User: The target is a bacterial periplasmic heavy metal sensor.

Target sequence: MTADWRKLLPALLAAFALGAAFGSWAQRLGGPRHRMMPPPPAMIVARLDRELKLDPEQRRAVLELLEARRPAAEGLLKEGFEKMEELRRSVHAEVRVLLRPDQQTKLDAFTERMEARRRKRWGEPKK

Starting minibinder sequence: DEEAVRAARTALDIVDEIKRILEENPDLSERERELLLAEGNFHFGEFNGIMHYLHERKERDGEPPTEEEEILFDAWIAMFL

Computed backbone of the complex, before any changes:
Amino acid sequence: MTADWRKLLPALLAAFALGAAFGSWAQRLGGPRHRMMPPPPAMIVARLDRELKLDPEQRRAVLELLEARRPAAEGLLKEGFEKMEELRRSVHAEVRVLLRPDQQTKLDAFTERMEARRRKRWGEPKK
Amino acid sequence: DEEAVRAARTALDIVDEIKRILEENPDLSERERELLLAEGNFHFGEFNGIMHYLHERKERDGEPPTEEEEILFDAWIAMFL
Repeated sequence: MTADWRKLLPALLAAFALGAAFGSWAQRLGGPRHRMMPPPPAMIVARLDRELKLDPEQRRAVLELLEARRPAAEGLLKEGFEKMEELRRSVHAEVRVLLRPDQQTKLDAFTERMEARRRKRWGEPKK
Repeated sequence: DEEAVRAARTALDIVDEIKRILEENPDLSERERELLLAEGNFHFGEFNGIMHYLHERKERDGEPPTEEEEILFDAWIAMFL
């Protein structure tokens, strides 16, 4: 049974990678920042105020806290995507070992096409 | 935009399900955890992107959120609190 995770994991991650590239709503909506940004701090404060009835000093203090923590939240969102990409690269290498040379060439072309799409998404509102 | 709201709901439900599985199964193999985390992170990013889209549309159009959208916006900010 040592091979069941080897058989299952590559298939699931390949399907995951294909589904992510093919069905991404963020990609379809065209916004380069949508996935990497936390909610606007002013929006969070407004909703908290509605629920908790914040006084003016609390509103200001919460807003300042959220603004100060925003870079950390953005960093965590980016880290999550980077972890996913690291896993995809690992699975790619494992799958590639199982393929014939002609299949390896096709996999490499497919992967490059998907990577080109991701690079465009991050840098190209004007492209 | 009913399709975007449905997509956000689906992404949120998947994220919540994955969190529950991770919490209820602390003995998962390292590879199983890595797969679930990758799946969860993808759908979390999808939810986050869709919610920014919906927020920007509501701000631009001046239209008040529907009851379902209010629930989604509350869930969205709660993920960062």

Every structure and binding outcome here is a computed prediction, and none is measured.

Suppose the binder carries p.Glu56Asp. Does it become a poorer binder?

Advisor: No, it is predicted to be about as good as before. Binder Glu56, in helix 2, hydrogen-bonds to target His34, while the shorter Asp only grazes it, so that bond seems to matter little. The starting design remains the parent sequence, the best so far.

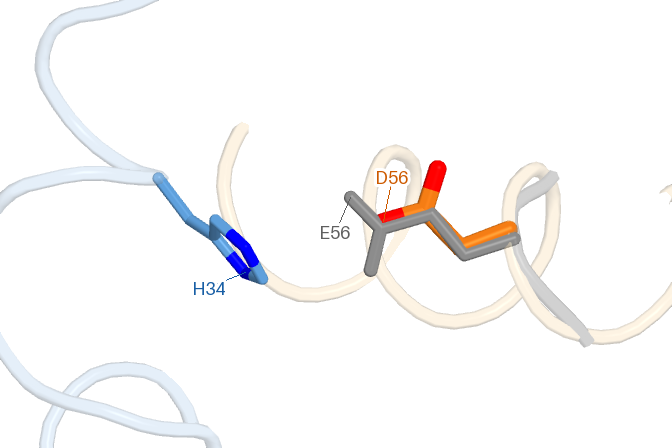
The p.Glu56Asp site by target His34, with the old side chain gray, the new one orange and the target blue. Dashes in these pictures mark polar contacts in a single prediction; a bond that most other predictions lack is treated as absent in the text.

User: Rate p.Glu39Arg as positive, negative or null for affinity.

Advisor: Positive, by prediction. Binder Glu39 in helix 2 rests against target Phe16, whereas Arg finds no lasting partner. The benefit may be indirect: binder Asp16 gains a salt bridge to target Arg118, and binder Asn41 a hydrogen bond to target Phe81's backbone, though contacts with target Leu13, Phe16 and Ser24 go. Arg39 joins the parent sequence.

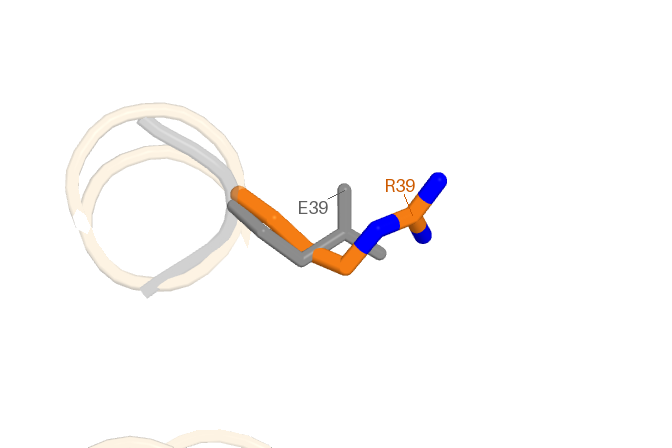
The p.Glu39Arg site, with the old binder laid onto the new pose.

User: Is the p.Glu46Asp variant worse at binding than the parent sequence?

Advisor: Yes, it is predicted to be worse. Binder Glu46 in helix 2 only brushes target Arg35, and the Asp variant cannot be placed reliably. So faint a contact does not explain the loss. Glu46 stays.

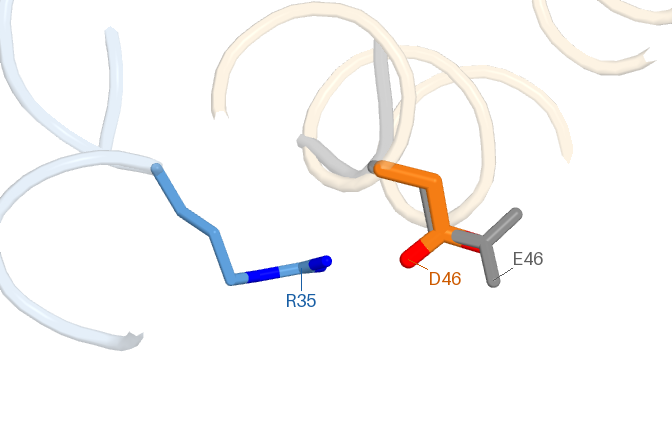
The p.Glu46Asp variant on the parent's pose, by target Arg35.

User: Does p.Lys19Leu with p.Met79Ile improve complementarity at the interface?

Advisor: No, predicted binding worsens greatly. Binder Lys19 in helix 1 lies against target Phe81, near the like-charged Arg118, and binder Met79 in helix 3 skims target Arg88 and Arg118. Removing a repulsion sounds helpful, yet the variant has no dependable binding mode. Neither substitution can be blamed alone, and both are dropped.

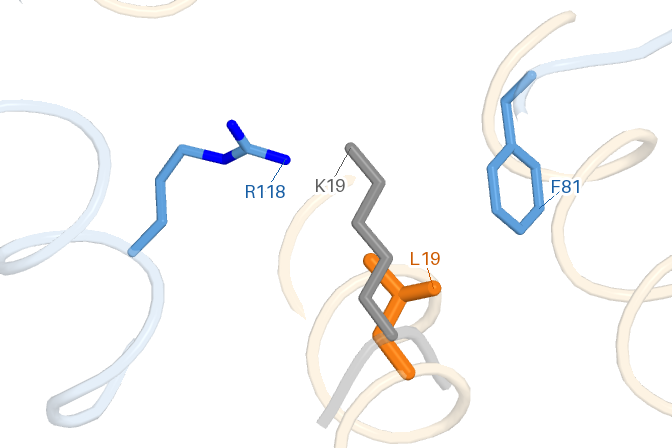
The p.Lys19Leu site on the parent's pose, by target Phe81 and Arg118.

User: Quick check on p.Gly45Pro with p.Met79Phe: gain, loss or wash?

Advisor: A large predicted loss. Binder Gly45 lightly touches target Arg35, as binder Met79 does target Arg88 and Arg118, and the variant's contacts are uncertain. Proline may disrupt helix 2, but its effect is not isolated. Neither is kept.

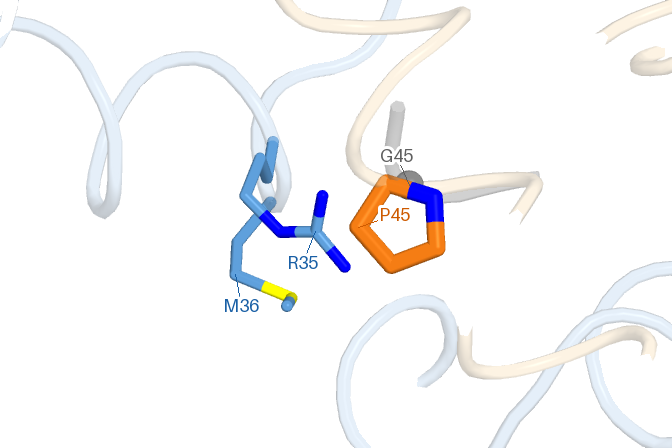
The p.Gly45Pro site on the parent's pose, by target Arg35 and Met36.

User: Suppose p.Tyr53Gln is present. Is the binder poorer?

Advisor: Yes, far poorer in the prediction. Binder Tyr53 in helix 2 has no persistent target contact in this parent sequence, so the contacts do not explain why the Gln variant lacks a clear placement. Tyr53 stays.

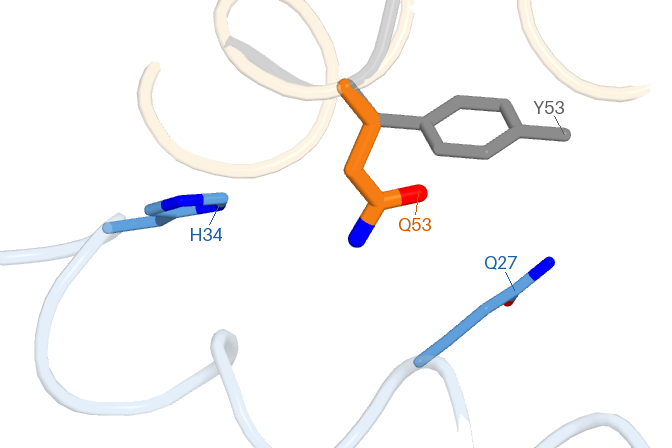
The p.Tyr53Gln variant on the parent's pose, by target Gln27 and His34.

User: Is p.Asp13Arg positive, negative or null for affinity?

Advisor: Strongly negative, as modelled. Binder Asp13 in helix 1 sits against target Trp122, and with Arg no trustworthy arrangement emerges. A long, positive side chain may suit this arginine-rich stretch of the target badly. Asp13 stays.

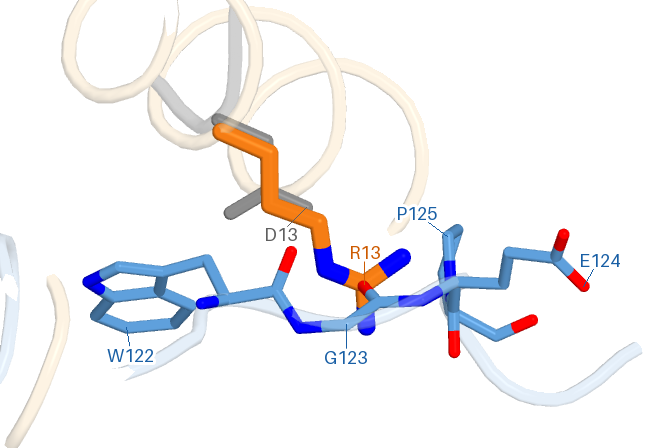
The p.Asp13Arg variant on the parent's pose, by target Trp122 through Pro125.

User: Does a variant with p.Phe44Asp and p.Glu46Met bind worse than the parent sequence?

Advisor: Yes, it is predicted to be much worse. In helix 2, binder Phe44 nestles against target Leu77 and Phe81, and binder Glu46 grazes target Arg35. The new contacts are unresolved. A charge in that hydrophobic patch is plausibly costly, though Met46 may contribute. Both are discarded.

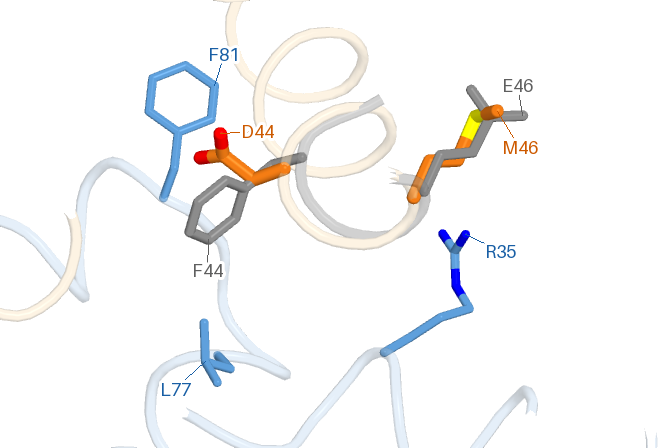
The p.Phe44Asp and p.Glu46Met sites on the parent's pose, by target Arg35, Leu77 and Phe81.

User: Does p.Asn41Leu improve the fit to the target?

Advisor: No, computed binding worsens. Binder Asn41 in helix 2 meets target Gly80 and Phe81 and hydrogen-bonds to the latter's backbone. Leucine's side chain cannot make that bond, which may be why the variant's position is uncertain. Asn41 stays.

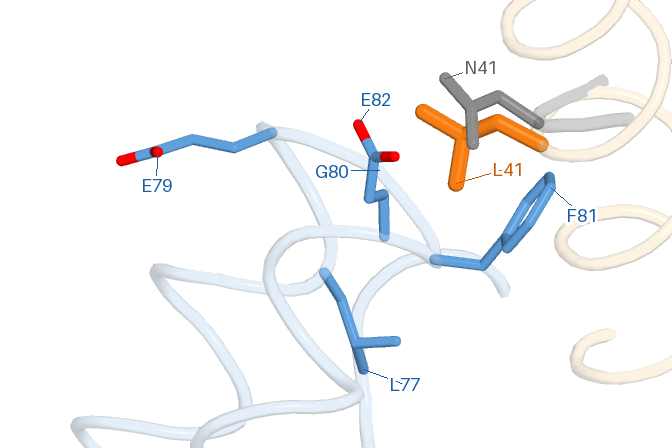
The p.Asn41Leu variant on the parent's pose, by target Leu77, Gly80 and Phe81.

User: Gain, loss or wash for p.Glu70Ala with p.Leu81Met?

Advisor: A large loss is expected. Binder Glu70 in helix 3 forms salt bridges with target Arg47 and Arg50. The binder's terminal Leu81 tucks against target Ile44 and Leu48, its backbone hydrogen-bonding to target Arg88 and His92. The variant has no convincing placement. Alanine cannot keep the salt bridges, but either substitution could be responsible, and neither is kept.

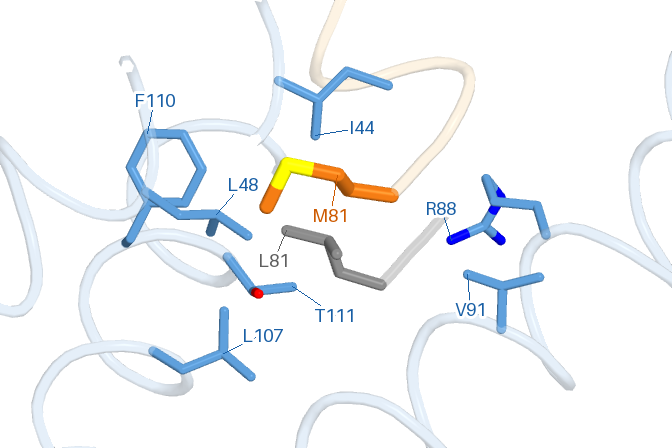
The p.Leu81Met site among target Ile44, Leu48, Arg88 and Phe110.

User: Suppose the next trial brings p.Glu56Phe. Is this a poorer binder?

Advisor: No, predicted binding is about the same. The hydrogen bond to target His34 goes and Phe gains no stable partner, while binder Phe42 and Tyr53 pick up target Phe16 and Trp25, respectively. Position 56 again looks tolerant. The parent sequence is unchanged.

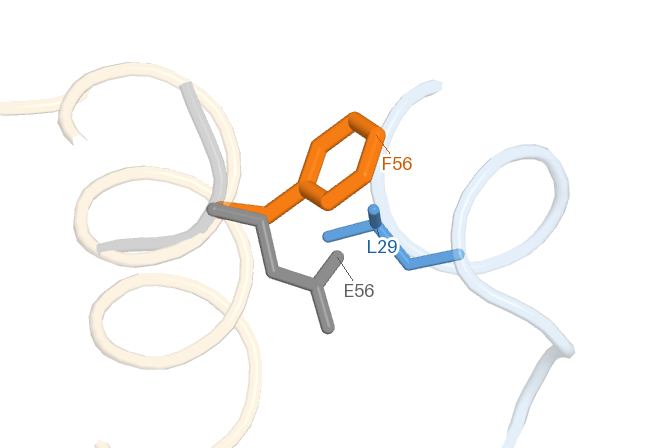
The p.Glu56Phe site by target Leu29, with the old binder laid onto the new pose.

User: How do you rate p.His55Leu with p.Ala78Leu for affinity?

Advisor: Positive, by prediction. Binder Leu55 in helix 2 keeps histidine's contacts with target Pro40 and Met43. In helix 3, binder Ala78 reaches only target Met114, while Leu also reaches target Phe110. Elsewhere, binder Glu67 gains a salt bridge to target Arg121. Fuller hydrophobic packing is a plausible reason, though the credit cannot be divided. Both enter the parent sequence.

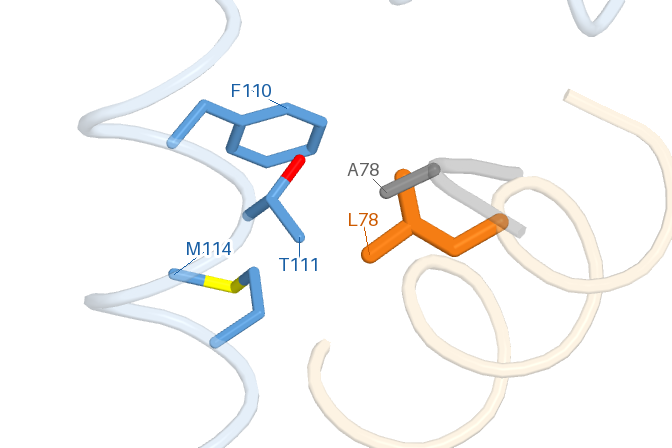
The p.Ala78Leu site by target Phe110, Thr111 and Met114.

User: Is p.Arg31Tyr with p.Arg39Phe worse than that parent sequence?

Advisor: Yes, worse as modelled. In helix 2, binder position 31 holds no target residue either way, and Phe39 lies against target Leu12 and Ala15 as Arg39 now does. Binder Ala4 and Tyr53 lose target Trp25, while binder Glu46 gains hydrogen bonds nearby. These mixed changes give no clear cause. Both arginines stay.

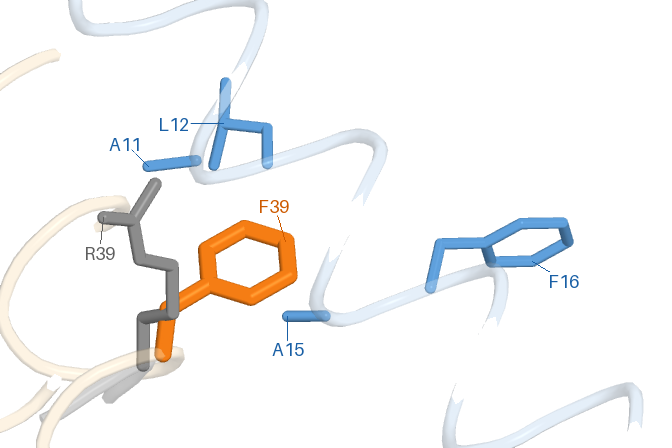
The p.Arg39Phe site by target Ala11, Leu12, Ala15 and Phe16.

User: Do p.Glu56His and p.Ile71Phe improve complementarity?

Advisor: Yes, predicted binding improves. Binder Glu56 skims target Leu29 and His34, while His has no regular contact. In helix 3, binder Ile71 touches target Arg117, Arg118, Arg121 and Trp122, whereas Phe lies against target Met114, Arg117 and Arg118. An aromatic ring can suit methionine and arginine neighbours, although this trial does not separate the substitutions. Both are carried forward.

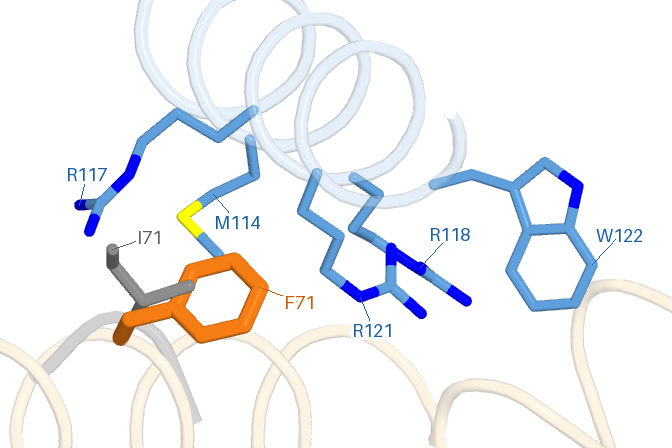
The p.Ile71Phe site by target Met114, Arg117, Arg118, Arg121 and Trp122.

User: Quick check on p.Gly45Leu with p.His56Asp: gain, loss or wash?

Advisor: A large computed loss. Binder Gly45 just reaches target Arg35, binder His56 has no firm partner, and the variant cannot be positioned with confidence. Since Asp56 is tolerated in an earlier trial, crowding by Leu45 is the likelier cause, though unproven. Neither is kept.

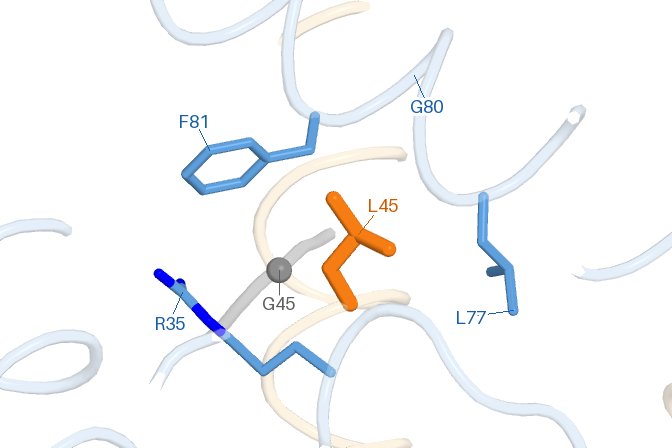
The p.Gly45Leu site by target Arg35, Leu77, Gly80 and Phe81.

User: Suppose p.Lys58Gln is added. Does binding suffer?

Advisor: No, it is predicted to improve. Neither side chain at this helix 2 position engages the target consistently, so local contacts do not explain it. Elsewhere, binder Ala7 and Ile50 gain target Trp25, and binder Glu70's backbone hydrogen-bonds to target Arg47. Gln58 joins the parent sequence.

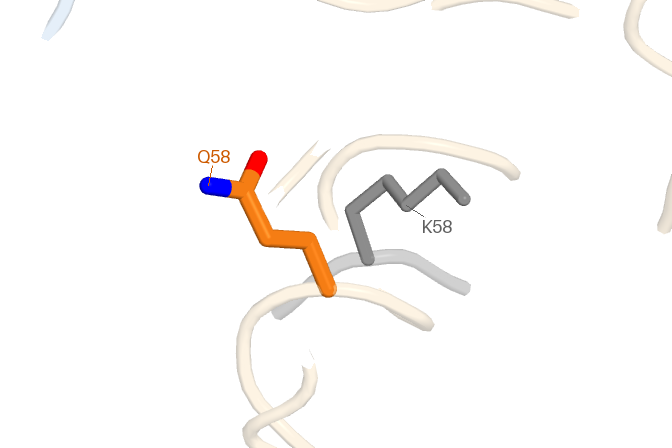
The p.Lys58Gln site, with no target residue near enough to draw.

User: Rate p.Phe71Ile as positive, negative or null.

Advisor: Strongly negative for predicted affinity. Binder Ile71 regains target Arg121 and Trp122 but gives up Met114, and binder Glu70 loses its salt bridge and backbone hydrogen bond to target Arg47. This reversal isolates position 71, suggesting that the ring helps seat helix 3. Phe71 stays.

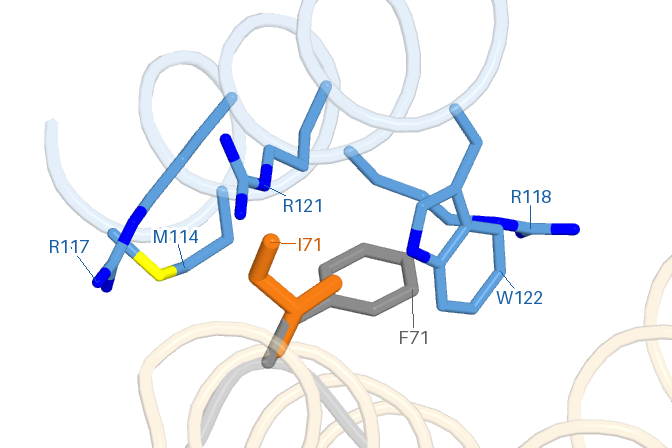
The p.Phe71Ile site by target Met114, Arg117, Arg118, Arg121 and Trp122.

User: Is p.Leu37Ala with p.Gly49Val worse than the parent sequence?

Advisor: Yes, worse in the prediction. In helix 2, binder Leu37 leans on target Phe81 and Glu82, while Ala scarcely reaches Phe81. Binder Gly49 grazes target His34 and Arg35, while Val presses against both and target Phe22. Binder Asn48 also loses its hydrogen bond to target His34's backbone. Lost packing or new crowding could be responsible, and both substitutions are dropped.

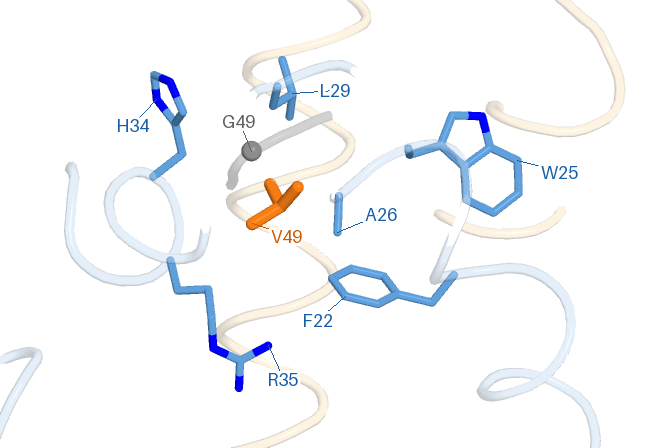
The p.Gly49Val site by target Phe22, Trp25, His34 and Arg35.

User: Does p.Glu46Arg with p.Glu70Asp improve the interface?

Advisor: No, modelled binding is about unchanged. Binder Glu46 now forms a salt bridge with target Arg35, which binder Arg46 merely brushes, so that bridge appears dispensable. Binder Asp70 preserves the salt bridges to target Arg47 and Arg50, suggesting that charge matters more than length there. The parent sequence stands.

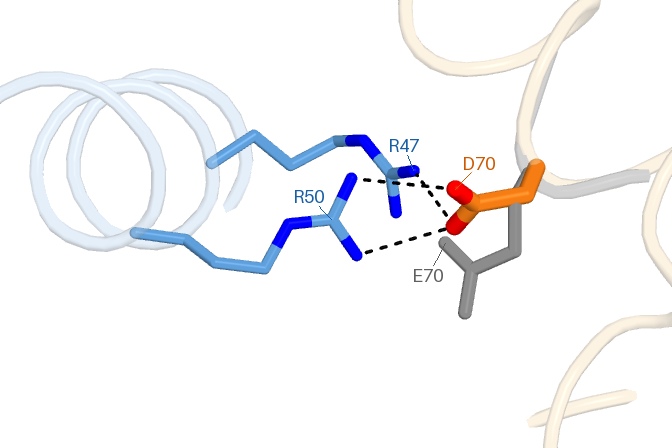
The p.Glu70Asp site by target Arg47 and Arg50.

User: Which design is best overall?

Advisor: The one carrying p.Glu39Arg, p.His55Leu, p.Glu56His, p.Lys58Gln, p.Ile71Phe and p.Ala78Leu. It is predicted to bind far better than the start, with a confidently modelled interface.

Final sequence: DEEAVRAARTALDIVDEIKRILEENPDLSERERELLLARGNFHFGEFNGIMHYLLHRQERDGEPPTEEEEFLFDAWILMFL

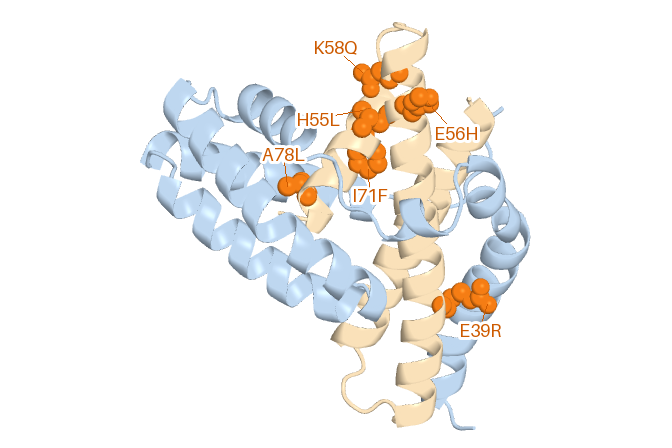
The final complex, with the target pale blue, the binder pale orange and the substituted side chains as orange spheres.

User: What does this target want from a binder?

Advisor: The predictions favor broad hydrophobic packing bordered by acids. On binder helix 3, the clearest preference is aromatic Phe71 against target Met114, Arg117 and Arg118. Binder Leu78 meets target Phe110 and Met114, while binder Phe73, Trp76, Ile77, Phe80 and the terminal Leu81 cover the target's surface from Pro38 to Leu48. Acids at binder positions 70 and 74 pair with target Arg47 and Arg50.

On helix 2, they favor binder Asn41, Asn48 and His52 for hydrogen bonds to the target's backbone, binder Phe44 against target Leu77 and Phe81, and binder Leu55 against target Pro40 and Met43. On helix 1, binder Asp13 meets target Trp122 and binder Asp16 pairs with target Arg118. Several of these roles rest on modelled contacts alone. Binder Arg39, Tyr53 and Gln58 are favored for less obvious reasons, and position 56 is fairly permissive.

The predictions argue against Arg13, Leu41, Asp46, Gln53 and Ile71 in the binder. With less certainty, because the substitutions come in pairs, they also discourage replacing Gly45, putting a charge at position 44 or removing the acid at position 70.